Scientist: The target is an FkbM family methyltransferase from Paracoccus amoyensis: MGNHTVFLGAILGLQGYAIEQDADTYARLVGNIAANDLTDSVRPINAAVGRDFARASGIGGSAQHNSGTRMIHLDRGGDVQVIPLDSLQLKRLDLLKVDVEGFEVACMKGAAITIMRHKPLIIAEAINRQSFDDLVTCLEPLGYRPTRRYNVTPTYLFEAV

The starting binder is a nanobody: QVQLVESGGGLVQAGGSLRLSCAASGYTSSIYIMGWYRQAPGKERELVAGIIASGSNTYYADSVKGRFTISRDNAKNTVYLQMNSLKPEDTAVYYCAALPDYSDAGWYWGQGTQVTVSS

This is the structural model for those sequences.
Amino acid sequence: MGNHTVFLGAILGLQGYAIEQDADTYARLVGNIAANDLTDSVRPINAAVGRDFARASGIGGSAQHNSGTRMIHLDRGGDVQVIPLDSLQLKRLDLLKVDVEGFEVACMKGAAITIMRHKPLIIAEAINRQSFDDLVTCLEPLGYRPTRRYNVTPTYLFEAV
Amino acid sequence: QVQLVESGGGLVQAGGSLRLSCAASGYTSSIYIMGWYRQAPGKERELVAGIIASGSNTYYADSVKGRFTISRDNAKNTVYLQMNSLKPEDTAVYYCAALPDYSDAGWYWGQGTQVTVSS
Repeated sequence: MGNHTVFLGAILGLQGYAIEQDADTYARLVGNIAANDLTDSVRPINAAVGRDFARASGIGGSAQHNSGTRMIHLDRGGDVQVIPLDSLQLKRLDLLKVDVEGFEVACMKGAAITIMRHKPLIIAEAINRQSFDDLVTCLEPLGYRPTRRYNVTPTYLFEAV
Repeated sequence: QVQLVESGGGLVQAGGSLRLSCAASGYTSSIYIMGWYRQAPGKERELVAGIIASGSNTYYADSVKGRFTISRDNAKNTVYLQMNSLKPEDTAVYYCAALPDYSDAGWYWGQGTQVTVSS
């Protein structure tokens, strides 16, 4: 199961959501959850994560993509549902991992109440300097600052201070 | 762009109440979250309360839970902060903030309104 969109979790006693926008990857995610006896612990959702409820166009096979990454864009006729994380009304969140090509800030905006309430550790990919600066600008008023960089991919740890 | 104008601050005795308002103008259909921050002299700005556009999901800092209530009137593009049982520790400049819903990563801020709670 790849890192395709957003992983939400509570540490200890895994209870969470796995949200995957790509239908084929979602089908594999559902199979993996069942095969590992996690059906009662992990709820799979076939959606993209963004700021608001919307529709988007797909869509695996972006011209710029290496394997395991995808880009989407908003499209009223699209076949991908976009949901905000705040719509899940989570009771606990210890870790928010965001691996959404080009949608990282939109994801954070749709999660702002969840982030304010639970102050999770945030792991986010920022492919370039502008994406990193945008994440800092978005998260700083929520009380976050970047504390680590992982050079294998440009992935950053943000912590509430 | 979005402009935010706060009102309703002033001087009040401990135990009293104030209601802050923040009117948003400009392209307000792009606002997803509005909230209140405060900054006391010599302190860092802190988040007090937040509310999403639908009004169904709210946040309160622990220091104000049960005393402050945030609400939103989307027809007027206005967010309110009802502050009850005020304490001297609530003395601060209160700022309205909005997080827009388009690709811009920035927050919009009001100029602030002073709240002073005398003992």

Where do they meet?

Colleague: Mostly on target helices carrying K109, I113, M116, R117 and P141, with the target's R51 on a loop. All three binder CDRs take part, as do framework residues Y37, L47 and W109. Numbering is sequential along each chain, not an antibody scheme. Every structure and effect on binding here is computed, not measured. Each variant makes swaps in the parent, the best binder so far.

Scientist: True or false: Y32→N + Y102→A binds less tightly than the parent.

Colleague: True, predicted binding is weaker. In CDR1, Y32 lies against target R51, K109 and G110 and hydrogen-bonds to target D86, whereas the smaller asparagine only grazes that patch. This probably outweighs the backbone hydrogen bond that A102, in CDR3, gains to target K109.

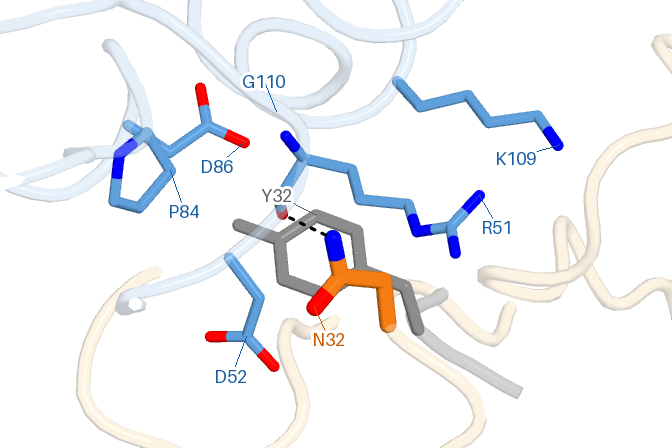
Y32→N near target R51, D86 and K109, with the old side chain gray, the new orange and target residues blue. In every panel, a dashed line is a polar contact in that particular model; the text counts only contacts that most of the models share.

Scientist: Would I regret ordering P100→S + Y102→P?

Colleague: Probably; predicted binding is far worse, with no reliable placement on the target. The backbone of CDR3's P100 bonds to target K109, so moving the proline may distort that loop.

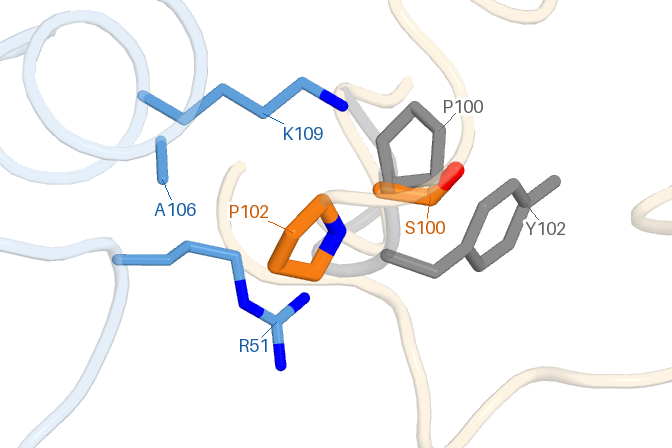
P100→S + Y102→P near target R51 and K109.

Scientist: Is Y32→N + I33→A neutral?

Colleague: No, it is predicted to be very harmful, and the model finds no convincing complex. Besides losing the ring, it trims CDR1's I33, which rests on target I113 and M116. Too little hydrophobic contact may remain.

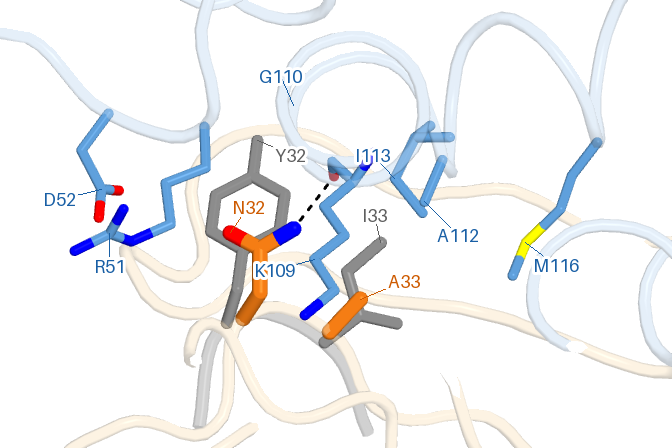
Y32→N + I33→A near target R51, I113 and M116.

Scientist: Is G50→Y + S103→A a downgrade?

Colleague: Yes, a large predicted one, leaving the docking uncertain. CDR2's G50 only brushes target I113, as CDR3's S103 does target K109. Tyrosine may not fit where glycine sits, but neither swap is isolated.

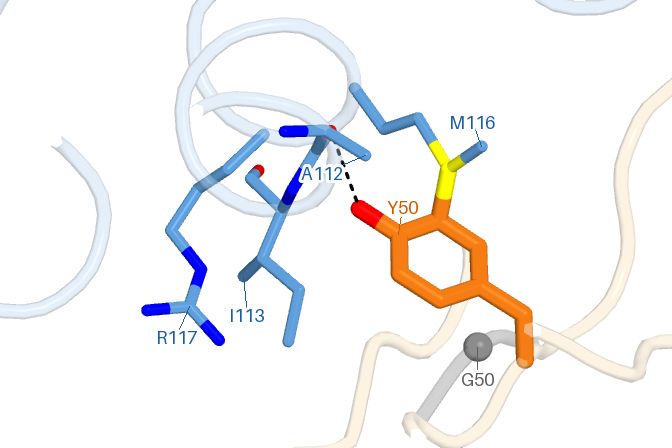
G50→Y near target I113 and M116.

Scientist: True or false: Y32→R + D104→S weakens binding.

Colleague: True, sharply in the prediction, with no trustworthy pose. Arginine puts positive charge where the ring meets target R51 and K109, which may repel it. CDR3's D104 bonds to that lysine through its backbone, as serine also could.

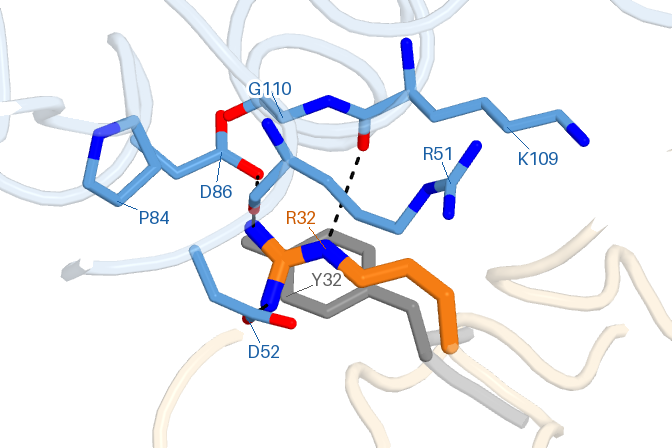
Y32→R near target R51, D86 and K109.

Scientist: Would I regret L99→R + D101→G + G106→I, all in CDR3?

Colleague: Probably; computed binding falls steeply and no clear arrangement emerges. Arginine replaces a leucine lying against the positive target K109, glycine cannot keep D101's salt bridge to target R51, and isoleucine adds bulk near target T137. Any could contribute.

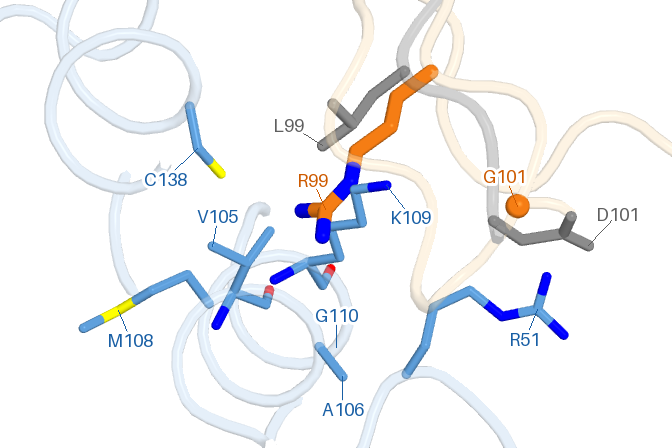
L99→R + D101→G, laid onto the parent's pose, near target R51 and K109.

Scientist: Is Y32→V + G106→D a neutral change?

Colleague: No, it is modelled as much worse, without a dependable fit. Valine probably cannot cover target R51 and K109 as a ring does. The effect of aspartate near target T137 is unclear.

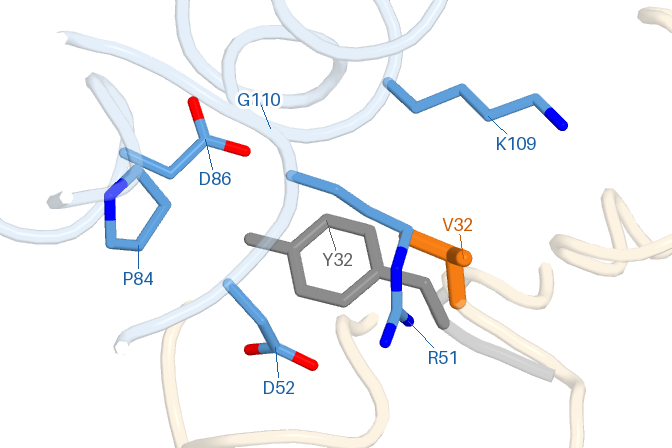
Y32→V near target R51, K109 and G110.

Scientist: Should L99→Y + Y102→S + D104→G count as a downgrade?

Colleague: Yes, a severe one by prediction, with the complex unresolved. All three positions border target K109. Tyrosine might crowd it, or glycine might loosen the loop.

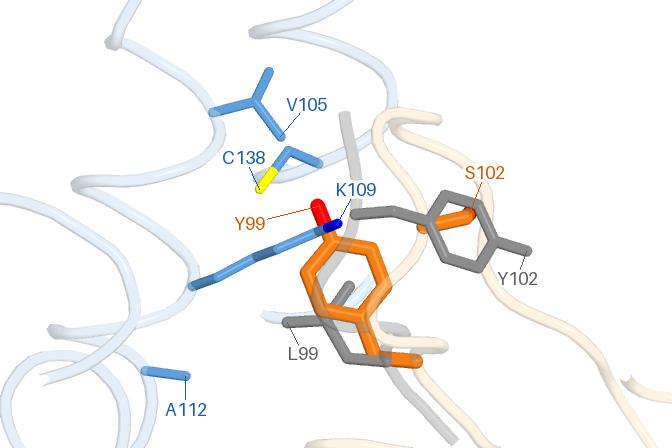
L99→Y + Y102→S near target V105 and K109.

Scientist: True or false: Y32→F + I33→L + Y102→D binds less tightly.

Colleague: False; it is predicted to bind more tightly and becomes the parent. F32 still covers target R51 and K109, suggesting that the ring matters more than the lost bond to target D86. L33 keeps target M116 but loses I113. Where Y102 made only glancing contact, D102 forms a backbone hydrogen bond to target K109, and its negative charge may suit this basic patch. No single swap can be credited.

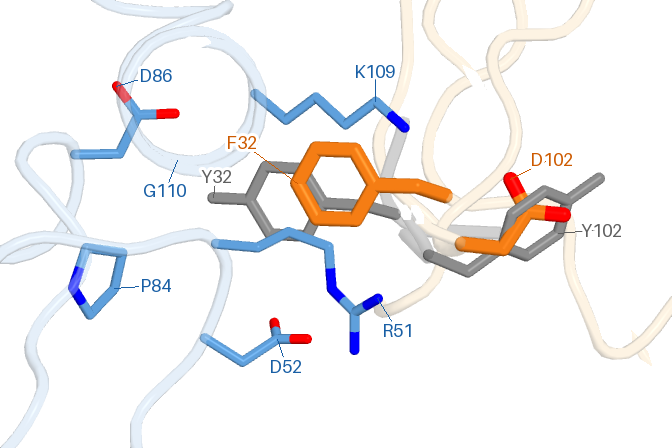
Y32→F + Y102→D near target R51, D86 and K109.

Scientist: Is L99→D + D101→S an order I'd regret?

Colleague: Probably; expected binding is far weaker. D99 gains salt bridges to target R51 and K109, and L33 regains target I113. But that lysine loses F32's packing and its backbone bonds with P100 and D102. S101 keeps the parent's backbone bond to target R51 without the packing. New charge pairs apparently cannot repay the disrupted network.

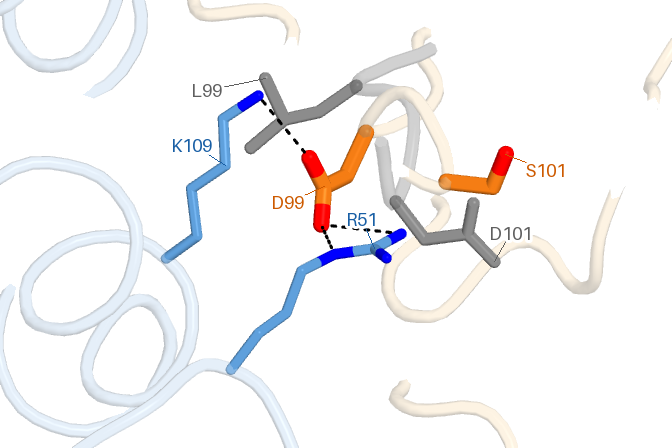
L99→D + D101→S near target R51 and K109.

Scientist: Is P100→E + S103→T + G106→P neutral for binding?

Colleague: No, the predicted loss is large, and the binder has no settled position. These swaps may reshape the CDR3 backbone around target K109, especially as proline is much more constrained than glycine.

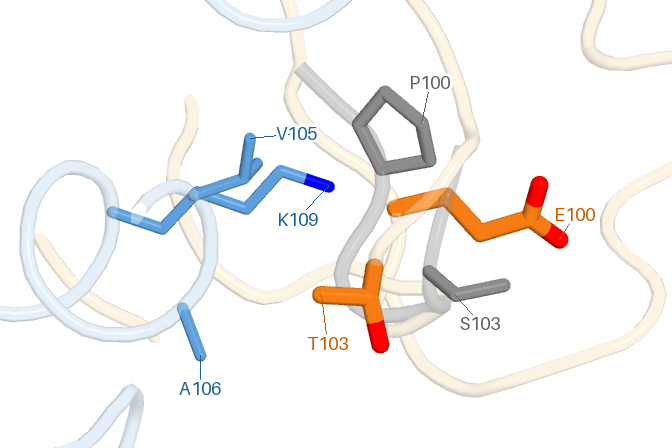
P100→E + S103→T near target V105 and K109.

Scientist: Is L33→M + D101→P a step down?

Colleague: Yes, a predicted downgrade. M33 reaches target A112 as well as M116, and binder N57 gains a hydrogen bond to target D86's backbone. P101 retains the backbone bond to target R51 but stops packing against it, which may cost more than those gains return.

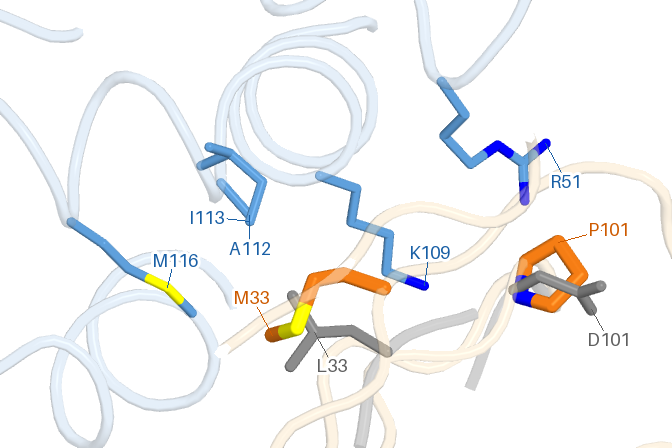
L33→M + D101→P near target R51, A112 and M116.

Scientist: True or false: D101→Q + A105→H loosens binding.

Colleague: True, greatly, according to the model, which offers no credible pose. Glutamine removes a negative charge beside target R51. CDR3's A105 nestles against target V105, D134 and T137, where histidine may be too large.

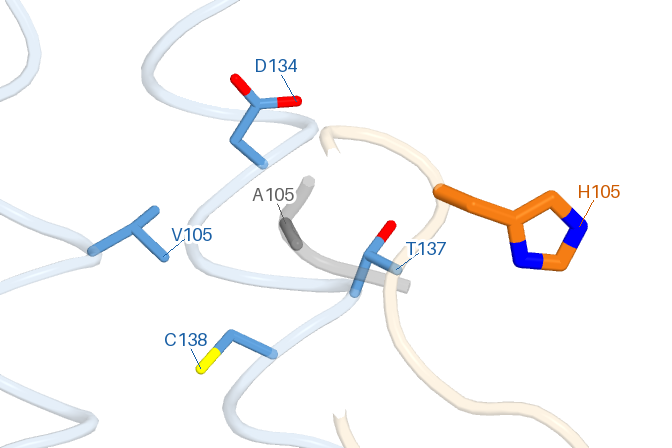
A105→H, laid onto the parent's pose, near target V105, D134 and T137.

Scientist: Would I regret ordering I52→W + L99→Y + W107→I?

Colleague: Probably; predicted binding is much poorer and the docking doubtful. Large rings may crowd target I113, beside CDR2's I52, and target K109. Meanwhile CDR3 loses W107, which covers target P141 and L142 and hydrogen-bonds to target C138's backbone.

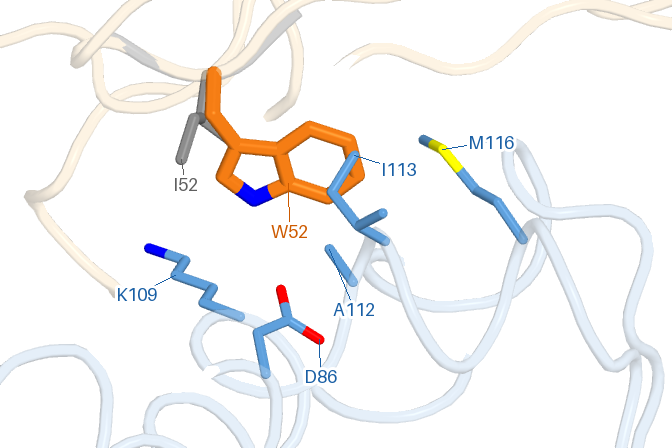
I52→W, laid onto the parent's pose, near target I113 and M116.

Scientist: Does Y59→A + L99→Y leave binding unchanged?

Colleague: No, computed binding drops heavily, with no firm placement. Alanine removes the CDR2 ring lying on target M116 and R117. Every variant with L99→Y fares badly, though always alongside other swaps.

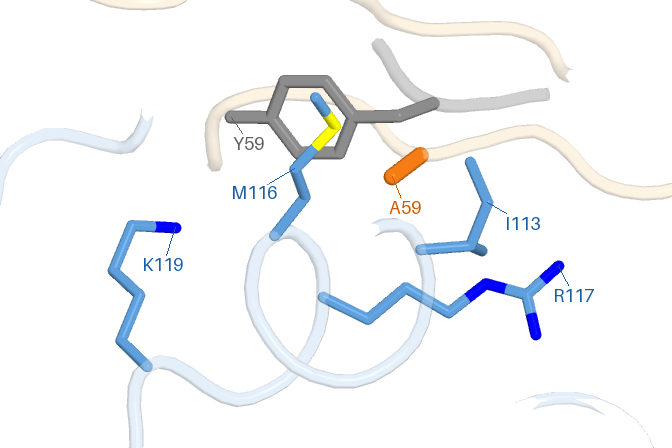
Y59→A near target M116 and R117.

Scientist: Should we consider L33→P + N57→S + L99→V a downgrade?

Colleague: Yes, a major predicted one, lacking a well-defined complex. CDR2's N57 touches target I113 and hydrogen-bonds to target R117, which serine may not reach. The other swaps could thin the packing on target M116 and K109.

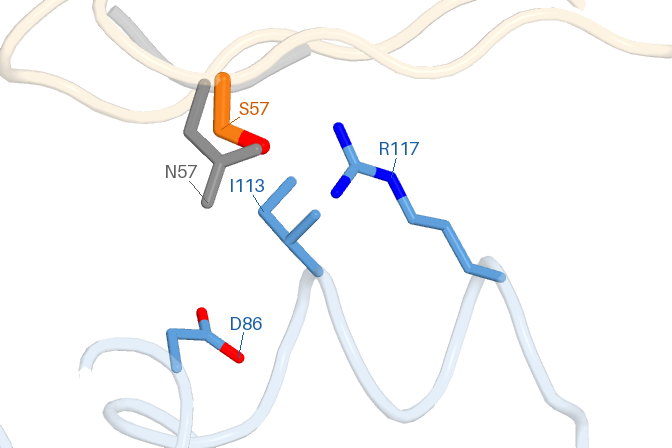
N57→S, laid onto the parent's pose, near target I113 and R117.

Scientist: True or false: D104→S + G106→K binds less tightly.

Colleague: False; predicted binding improves, making this the parent. S104 preserves the backbone bond to target K109, and K106, like the glycine, only skims target T137. Binder A105 gains contact with target C138, so the loop may sit better, but the swapped residues' own contacts don't explain the gain.

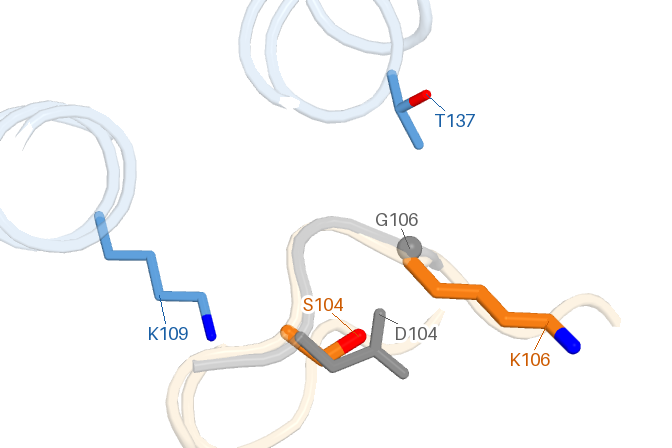
D104→S + G106→K near target K109 and T137.

Scientist: Would I regret M34→V + P100→L?

Colleague: No, modelled binding improves, and both swaps stay. CDR1's position 34 has no lasting target contact before or after, and L100 keeps the backbone bond to target K109. Binder D102 gains a backbone bond to target R51, perhaps through a loop adjustment caused by either swap.

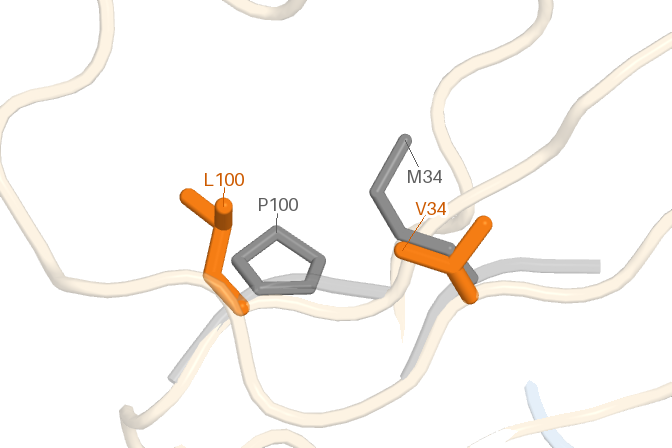
M34→V + P100→L, with no target residue close enough to draw.

Scientist: Which design is best overall?

Colleague: That variant, predicted to bind far better than the start, with a confidently modelled interface. It carries Y32→F + I33→L + M34→V + P100→L + Y102→D + D104→S + G106→K: QVQLVESGGGLVQAGGSLRLSCAASGYTSSIFLVGWYRQAPGKERELVAGIIASGSNTYYADSVKGRFTISRDNAKNTVYLQMNSLKPEDTAVYYCAALLDDSSAKWYWGQGTQVTVSS

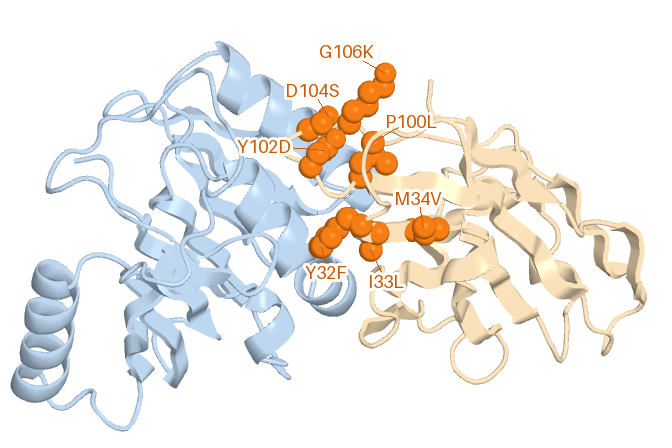
The final complex, target pale blue and binder pale orange, with side chains changed from the start as orange spheres.

Scientist: What does this target want from a binder?

Colleague: The predictions favor surrounding target R51 and K109 with an aromatic ring at binder position 32, leucine at 99 and salt-bridging aspartates at 101 and 102, although D101 also sits near the like-charged target D52. Binder positions 100, 102 and 104 hold that lysine through their backbones, so their side chains can apparently change if the loop's shape survives.

Elsewhere, they favor hydrophobic L33, L47 and I52 over the target's I113 and M116 patch, with polar N57, T58's backbone and aromatic Y59 at target R117. The binder's small A105 fits against target T137 and C138, and its aromatic Y37, W107 and W109 gather around target P141.

They disfavor losing the ring at binder position 32, replacing L99 or D101, adding bulk at 50, 52 or 105, and gaining salt bridges at the expense of backbone bonds. Since every variant combines swaps, these preferences remain inferences.